Target, a RelE/ParE family toxin of a type II toxin-antitoxin system in Brevundimonas: MRIRLSPDAIQDRRRVIAFLQNVNPNAARRASQTIIGAIAQLAQTPLMGIDLDGLRHLYIRFGDSGYVVQYRVDADTVFVARIFHAREER

Starting antibody Fv: VH: QVQLVQSGAEVKKPGSSVKVSCKASGGSYGYRIIADSWVRQAPGQGLEWMGGIIAIFEYTNYAQKFQGRVTITADESTSTAYMELSSLRSEDTAVYYCARGEFRYGMDVWGQGTTVTVSS VL: DIQMTQSPSSVSTSVGDRVTITCRASQDISKYLAWYQQKPGKAPKLLIYDASKLQSGVPSRFSGSGSGTDFTLTISTLQPEDFATYYCQQIDLLLYTFGGGTKVDIK

Predicted starting complex, target first:
């Protein structure tokens, strides 16, 4: 499966780690790489996220909190629409 | 088949900067997540990873030794990556390679190398 | 950054010999390790990824093993064209550290 990100998802990754970047740059780097690694796994296991009304959610644990990747699966492509911090997903 | 073609050799003075380009031809076909790296090799020395970029995430990371002196960018419209190294010193004299691979699968395509010589 | 310690730094050997090169990571990198061959004046060539998986077009006399921190490249029956320098590289996440290299010279 190919991986594609929306322009919003690209910016979302930066936004969701911005606070951590200010207080713990090493943890922010690890968080960014954890998000990227989880999305990369969707190339092999595209259906691992929870299907919520045709849009899948991949929950990523990091420390005491986490992130949510909102994506859909087309024929040959995983399309990442948004990335949220767990506290901001509603 | 993907080929990486780098810009030509450069002679630089200490304190200046160099920007090396790396153009991919043959496309990104067959990759799921492309990771592009820059690797240098000083005369008689081993390989040294400088940094890399995963363009679809606009994510860069650098080896600690080069933090603050190296900038890696990509222009997807021209299929070209760039590495800029600033505040050059004589020990930066090396061959600089760009290399490409699937993220976490090693670097299976290499450019021809760009010789950068730093001398007064 | 993760340190990669490669040994030996060089070996003199004969065609037909078995050559073993080791690589140790300063921390657990699972199986995210690659091996490269480099001949003088040329760019490196990927031999092995995922610690043990042969890259397409690489002869079966090359093999890799290990996980965690200790890894091995083996050339079962050295050929004249295997005279080169070999490098390990950790490829876990985008922070790809090389080992110091092992020069394999034909005696």
């Amino acid at each position: 499966m190919r991986i594609r990100l929306s322009p919003d998802a690209i910016q979302d990754r930066r936004r969701v780690i911005a606070f951590l970047q200010n207080v713990n740059p090493n943890a922010a780097r690890r968080a960014s790489q954890t998000i990227i690694g989880a999305i990369a796994q969707l190339a092999q296991t595209p259906l691992m996220g929870i299907d919520l009304d045709g849009l899948r959610h991949l929950y990523i644990r990091f420390g005491d909190s986490g992130y949510v990747v909102q994506y859909r699966v087309d024929a040959d492509t995983v399309f990442v629409a948004r990335i949220f911090h767990a506290r901001e997903e509603r | 088949q993907v080929q990486l073609v780098q810009s030509g050799a450069e002679v630089k003075k200490p304190g200046s900067s160099v920007k090396v380009s790396c153009k991919a031809s043959g496309g990104s076909y067959g990759y799921r997540i492309i990771a592009d790296s820059w690797v240098r090799q000083a005369p008689g020395q081993g390989l040294e990873w400088m940094g890399g970029i995963i363009a679809i995430f606009e994510y860069t990371n650098y080896a600690q030794k080069f933090q603050g002196r190296v900038t890696i960018t990509a222009d997807e419209s021209t299929s070209t990556a760039y590495m800029e190294l600033s505040s050059l010193r004589s020990e930066d004299t090396a061959v600089y390679y760009c290399a490409r691979g699937e993220f976490r699968y090693g670097m299976d395509v290499w450019g021809q190398g760009t010789t950068v010589t730093v001398s007064s | 950054d993760i340190q990669m310690t490669q040994s030996p730094s060089s070996v003199s050997t004969s065609v037909g010999d078995r050559v073993t090169i080791t690589c140790r990571a300063s921390q657990d990198i699972s199986k995210y390790l690659a091996w490269y061959q480099q001949k003088p004046g040329k760019a490196p060539k990927l031999l092995i990824y995922d610690a043990s998986k042969l890259q397409s077009g690489v002869p079966s006399r090359f093999s890799g093993s290990g996980s965690g921190t200790d890894f091995t490249l083996t050339i079962s029956t050295l050929q004249p064209e295997d005279f080169a320098t070999y490098y390990c590289q950790q490829i876990d996440l985008l922070l790809y550290t090389f080992g110091g290299g092992t020069k394999v010279d034909i005696k």

The site combines a hydrophobic patch (strand residues Ile3 and Leu5, helix residues Ile10, Ile36, Ile39 and Ala40) with polar helix residues such as Arg13, Arg14, Gln33 and Gln44. Antibody residues carry H: or L: for the heavy or light chain, target residues have no prefix, and numbering is sequential along each chain.

All structures and binding changes here come from computer modelling, not lab measurement. Each variant is compared with the template, the best design so far, and its mutations are kept only if it becomes the new template.

## Variant 1: lysine in CDR-H1

Q: H:Arg32 rests against Ala43 and Gln44. What does H:p.Arg32Lys do?

A: Predicted binding is about the same, and the template stays. Lysine leaves those partners and only grazes Met1 and Ile3, so a long, positive side chain may matter more than the exact contacts.

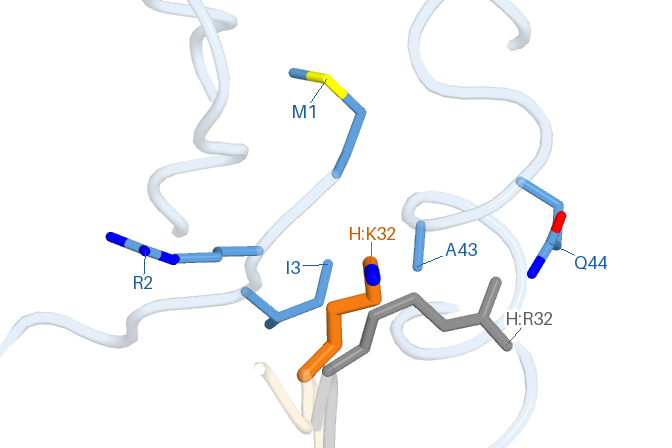
H:p.Arg32Lys near Met1, Ile3, Ala43 and Gln44, with the old side chain gray, the new one orange and target residues blue. The close-ups each come from a single predicted structure, whose polar contacts are dashed; the discussion ignores those that don't recur across predictions.

## Variant 2: rewriting CDR-H2

Q: H:Ile56 touches Ile3. H:Glu58 meets Ile10 and holds Arg14 through a salt bridge and a backbone hydrogen bond. H:Tyr59 lies against Arg13, Ser32, Gln33 and Ile36, hydrogen bonding to Gln33. What follows from H:p.Ile56Asn, H:p.Glu58Ile and H:p.Tyr59Asp?

A: The modelled interaction gets much weaker, with no reliable binding position. A hydrophobic contact, a charge pair and an aromatic ring vanish together, and any of them could be responsible.

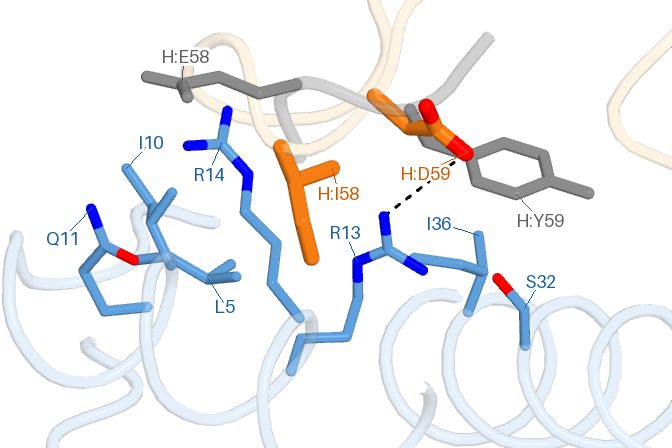
H:p.Tyr59Asp and H:p.Glu58Ile near Ile10, Arg13, Arg14, Ser32 and Ile36.

## Variant 3: methionine by the strand

Q: H:Ile56 contacts Ile3. How does H:p.Ile56Met fare?

A: It is predicted to improve binding and becomes the template. Methionine reaches both Ile3 and Leu5, probably because its longer, flexible side chain covers more hydrophobic surface. H:Asn61 also gains a hydrogen bond to Arg29.

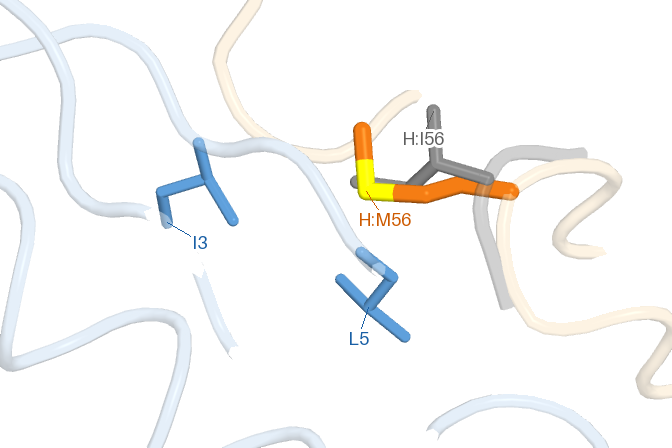
H:p.Ile56Met beside Ile3 and Leu5.

## Variant 4: hydrophobic swaps along a helix

Q: H:Tyr59 spans Arg13, Ser32, Gln33 and Ile36, H:Asn61 hydrogen bonds to Arg29, and H:Phe103 leans on Ile36. What about H:p.Tyr59Ile, H:p.Asn61Phe and H:p.Phe103Leu?

A: Predicted binding is far weaker. H:Ile59 loses Arg13 and the hydrogen bond to Gln33, H:Phe61 trades Arg29 for Gln33, and H:Leu103 only brushes Ile36 and Ala40. The antibody shifts, and new H:Tyr31 contacts with Leu5, Pro7 and Ile10 apparently fail to compensate.

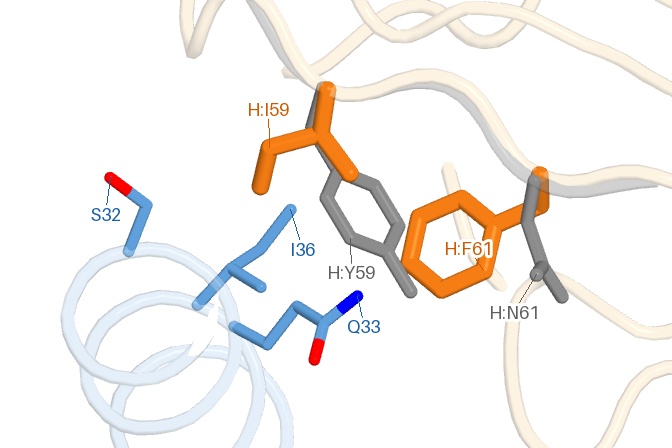
H:p.Tyr59Ile and H:p.Asn61Phe near Ser32, Gln33 and Ile36, with the old binder laid onto the new pose.

## Variant 5: around Gln33

Q: Gln33 touches H:Tyr59 and L:Leu93, and forms a backbone hydrogen bond with L:Leu94. What happens with H:p.Tyr59Ser, L:p.Leu93Phe and L:p.Leu94Gly?

A: The combination is expected to reduce affinity sharply, and the complex cannot be placed with confidence. Serine is too small to cover tyrosine's footprint and glycine may loosen CDR-L3, but their effects cannot be separated from that of L:Phe93.

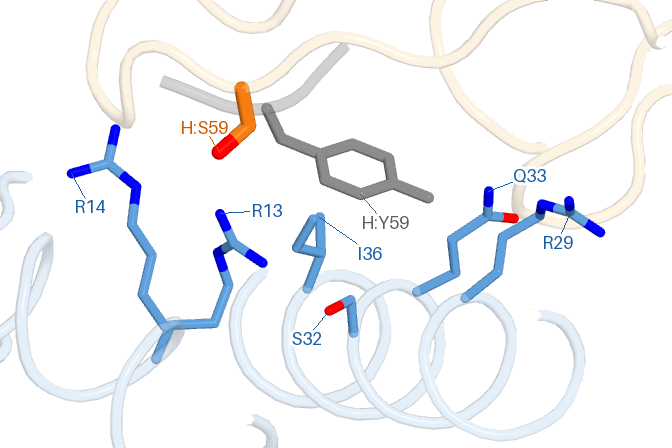
H:p.Tyr59Ser laid onto the template's pose, near Arg13, Arg14, Arg29, Ser32, Gln33 and Ile36.

## Variant 6: glycine in CDR-H3

Q: H:Tyr105 hydrogen bonds to Gln44. What is the effect of H:p.Tyr105Gly?

A: The modelled interaction gets far weaker, leaving no dependable pose. That is a lot for one hydrogen bond, so the ring may also support the loop, which glycine would make more flexible.

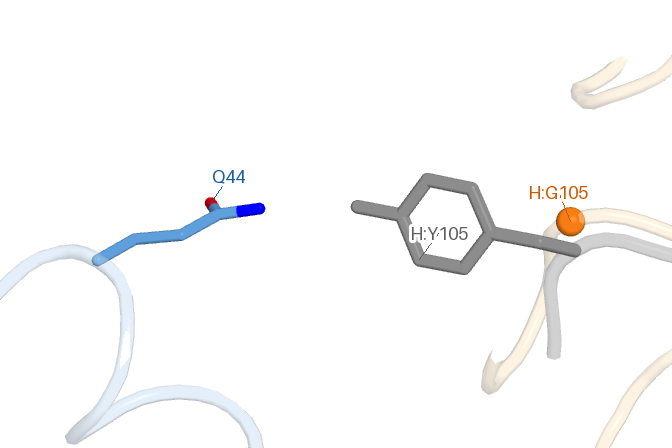
H:p.Tyr105Gly laid onto the template's pose, beside Gln44.

## Variant 7: serine at H:36

Q: H:Asp36 has no consistent target contact. Does H:p.Asp36Ser matter?

A: Predicted binding is essentially unchanged, so the template stays. Serine makes no lasting contact either, which likely explains the tolerance. Elsewhere, H:Tyr31 picks up Arg2 and Arg4 while H:Arg32 leaves Ala43.

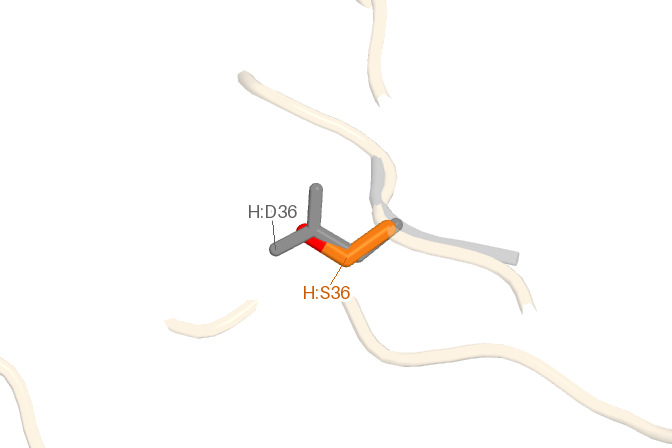
H:p.Asp36Ser, with no target residue close enough to be drawn.

## Variant 8: changes in three loops

Q: H:Met56 covers Ile3 and Leu5, H:Phe103 meets Ile36, and L:Leu93 touches Gln33. How do H:p.Met56Asp, H:p.Phe103Leu and L:p.Leu93Asn fare?

A: They are predicted to impair binding severely. H:Asp56 just skims Leu5 and Ile10, and H:Leu103 hardly reaches Ile36 and Ala40. L:Asn93 makes a backbone hydrogen bond with Gln33, but H:Tyr59 loses that residue. A charge beside the hydrophobic strand is one plausible cost.

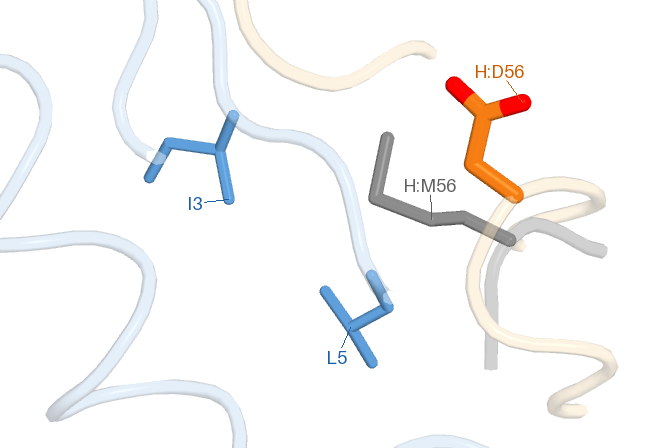
H:p.Met56Asp beside Ile3 and Leu5.

## Variant 9: leucine in CDR-H1

Q: In this template, H:Arg32 contacts Ala43. What does H:p.Arg32Leu do?

A: Predicted binding is weaker. Leucine keeps Ala43 and adds Arg2, so contacts do not explain the drop. Since lysine is tolerated, the missing charge or length may be the cause.

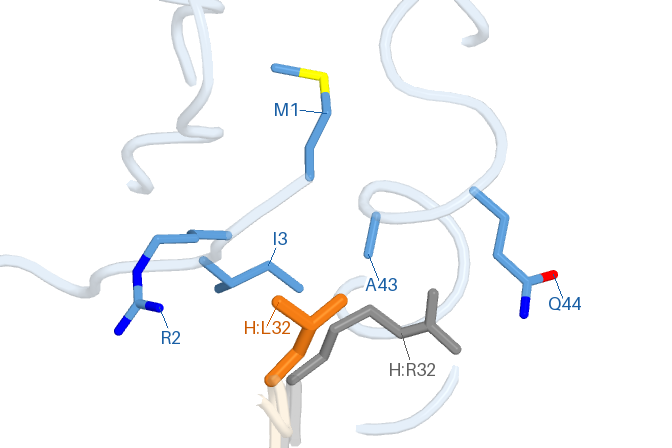
H:p.Arg32Leu near Met1, Arg2, Ile3, Ala43 and Gln44.

## Variant 10: a charge reversal

Q: H:Glu58 touches Ile10 and pairs with Arg14. What comes of H:p.Glu58Arg?

A: It is expected to reduce affinity greatly, and no convincing pose emerges. The likely reason is that a salt bridge gives way to repulsion from Arg14.

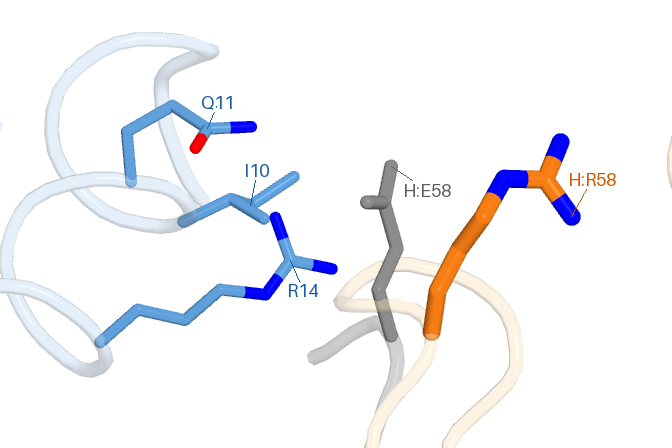
H:p.Glu58Arg laid onto the template's pose, near Ile10, Gln11 and Arg14.

## Variant 11: nonpolar swaps in both chains

Q: H:Ala35 has no consistent target contact, H:Met56 covers Ile3 and Leu5, and L:Leu94 forms a backbone hydrogen bond with Gln33. What about H:p.Ala35Val, H:p.Met56Ile and L:p.Leu94Phe?

A: The modelled interaction gets stronger, and this becomes the template. L:Phe94 keeps the hydrogen bond and also lies against Gln33, while H:Val35 stays off the target and H:Ile56 gives up Leu5. Elsewhere, L:Asp92 gains a salt bridge with Arg30, H:Phe103 reaches Gln33 and H:Arg32 regains Gln44. H:Tyr59 lets go of Gln33 and H:Tyr105 loses its bond to Gln44, so neither hydrogen bond seems essential. A closer CDR-L3 fit may explain the gain, though no mutation can be credited alone.

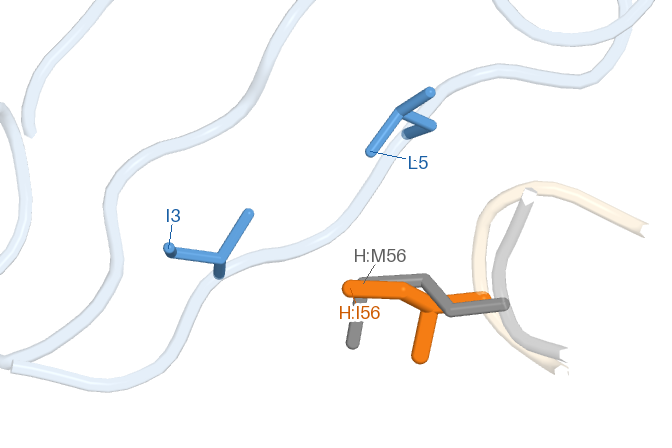
H:p.Met56Ile beside Ile3 and Leu5.

## Variant 12: valine, glutamate and tryptophan

Q: H:Arg32 meets Ala43 and Gln44, H:Tyr59 spans Arg13, Ser32 and Ile36, and L:Gln27 grazes Arg30. What do H:p.Arg32Val, H:p.Tyr59Glu and L:p.Gln27Trp do?

A: Predicted binding is much weaker. H:Val32 touches Ile3 and Ala43, and L:Trp27 finds Asn26. H:Glu59 forms a salt bridge with Arg13 but abandons Ser32 and Ile36, suggesting that a charge pair may not replace the ring's broad contact.

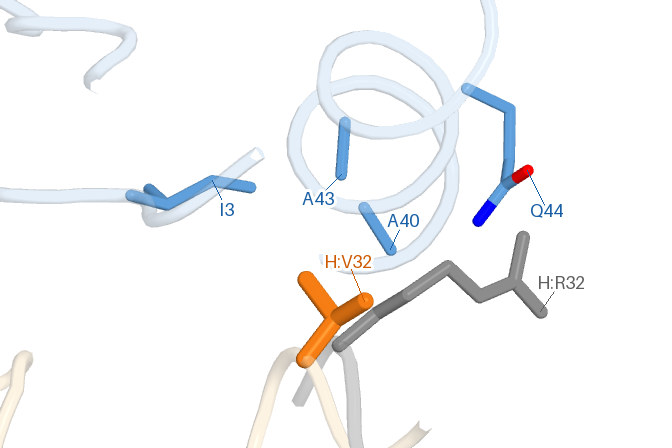
H:p.Arg32Val near Ile3, Ala40, Ala43 and Gln44.

## Variant 13: serine in CDR-H1

Q: H:Arg32 sits against Ala43 and Gln44. How does H:p.Arg32Ser compare?

A: It is predicted to impair binding. Serine makes only faint contact with Met1, Ile3 and Ala43, and L:Leu95 loses Arg29. As with leucine, a shorter, neutral side chain seems a poorer match.

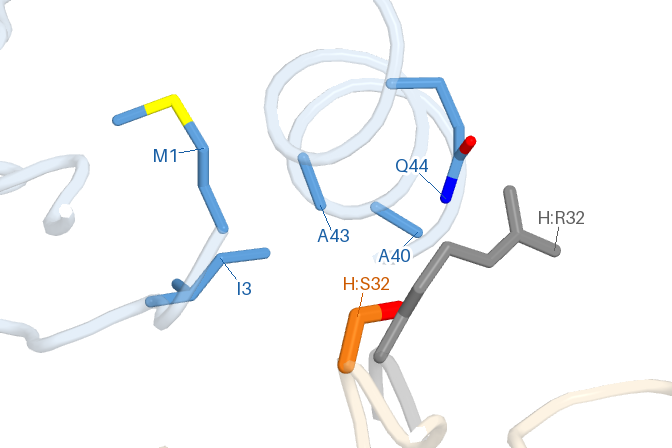
H:p.Arg32Ser near Met1, Ile3, Ala40, Ala43 and Gln44.

## Variant 14: across the site

Q: H:Arg32 contacts Ala43 and Gln44, H:Tyr59 covers Arg13, Ser32 and Ile36, and L:Asp92 has a salt bridge with Arg30 and a backbone hydrogen bond with Gln33. What follows from H:p.Arg32Lys, H:p.Tyr59Ile and L:p.Asp92Ser?

A: The modelled interaction gets much weaker. H:Lys32 skims Ile3 and Arg4, H:Ile59 drops Ser32, and L:Ser92 disengages. The pose shifts, costing H:Glu58 its backbone bond to Arg14. Lysine alone is tolerated in the starting design, so the other two mutations are likelier causes.

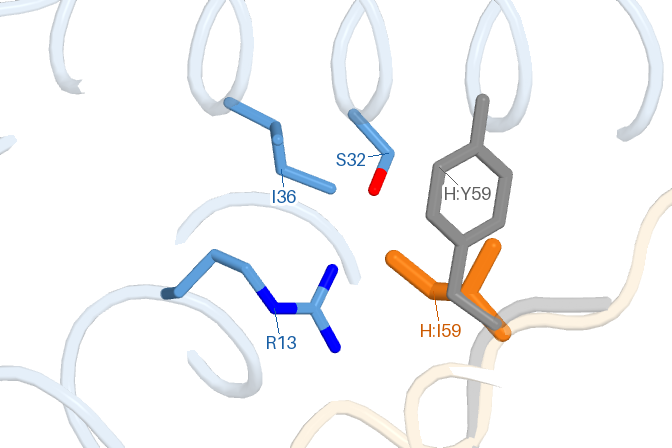
H:p.Tyr59Ile near Arg13, Ser32 and Ile36, with the old binder laid onto the new pose.

## Variant 15: along CDR-H2

Q: H:Ile56 contacts Ile3, while H:Ile54 and H:Asn61 lightly touch Ile36 and Arg29, respectively. What about H:p.Ile54Val, H:p.Ile56Leu and H:p.Asn61Lys?

A: They are expected to reduce affinity steeply. The antibody adopts a different pose, with H:Leu56 against Ile10 and backbone bonded to Arg13, and H:Val54 and H:Lys61 off the target. Repulsion between lysine and Arg29 could contribute, as could the changed hydrophobic shapes.

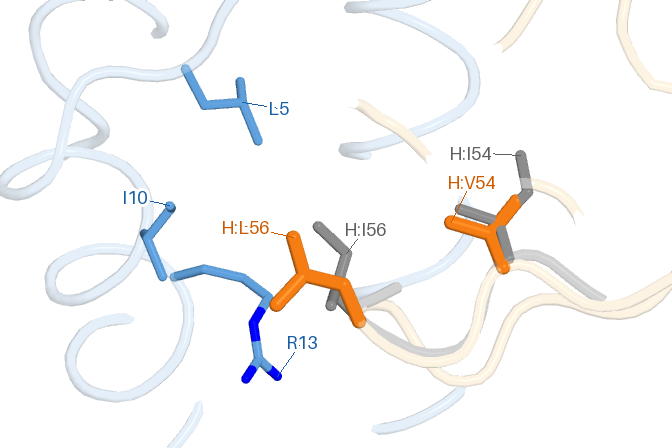
H:p.Ile56Leu and H:p.Ile54Val near Leu5, Ile10 and Arg13, with the old binder laid onto the new pose.

## What this target wants

The best design is variant 11: VH: QVQLVQSGAEVKKPGSSVKVSCKASGGSYGYRIIVDSWVRQAPGQGLEWMGGIIAIFEYTNYAQKFQGRVTITADESTSTAYMELSSLRSEDTAVYYCARGEFRYGMDVWGQGTTVTVSS VL: DIQMTQSPSSVSTSVGDRVTITCRASQDISKYLAWYQQKPGKAPKLLIYDASKLQSGVPSRFSGSGSGTDFTLTISTLQPEDFATYYCQQIDLFLYTFGGGTKVDIK

It has a confidently modelled interface and stronger predicted binding than the start. With H:56 back to isoleucine, its net mutations are H:p.Ala35Val and L:p.Leu94Phe.

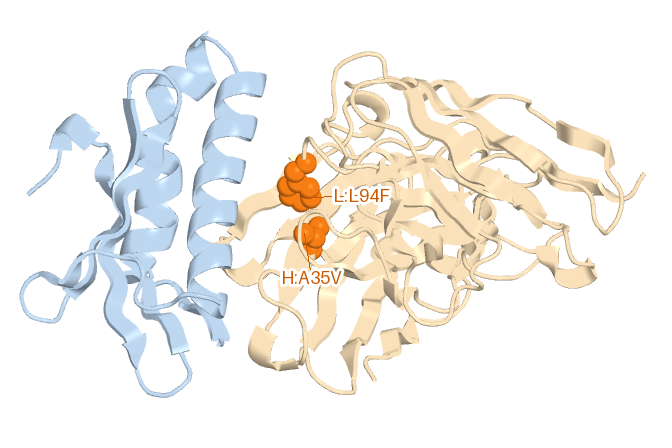
The final complex, with the target pale blue, the binder pale orange and side chains that differ from the start as orange spheres.

The predictions favor hydrophobic cover for the patch from Ile3 and Leu5 to Ile36, Ile39 and Ala40, supplied by H:Ile33, H:Phe57, H:Phe103 and isoleucine or methionine at H:56. They also favor tyrosine at H:59: every variant replacing it has much weaker predicted binding, although each carries other mutations too.

Around that core, the models prefer acidic partners for the target's arginines, with H:Glu58 at Arg14 and, less directly tested, L:Asp92 at Arg30. H:32 does best long and positive, and the best design sets L:Phe94 against Gln33. The predictions argue against a positive charge at H:58, glycine in place of H:Tyr105, shorter neutral residues at H:32 and, more tentatively, polar or charged side chains at H:56.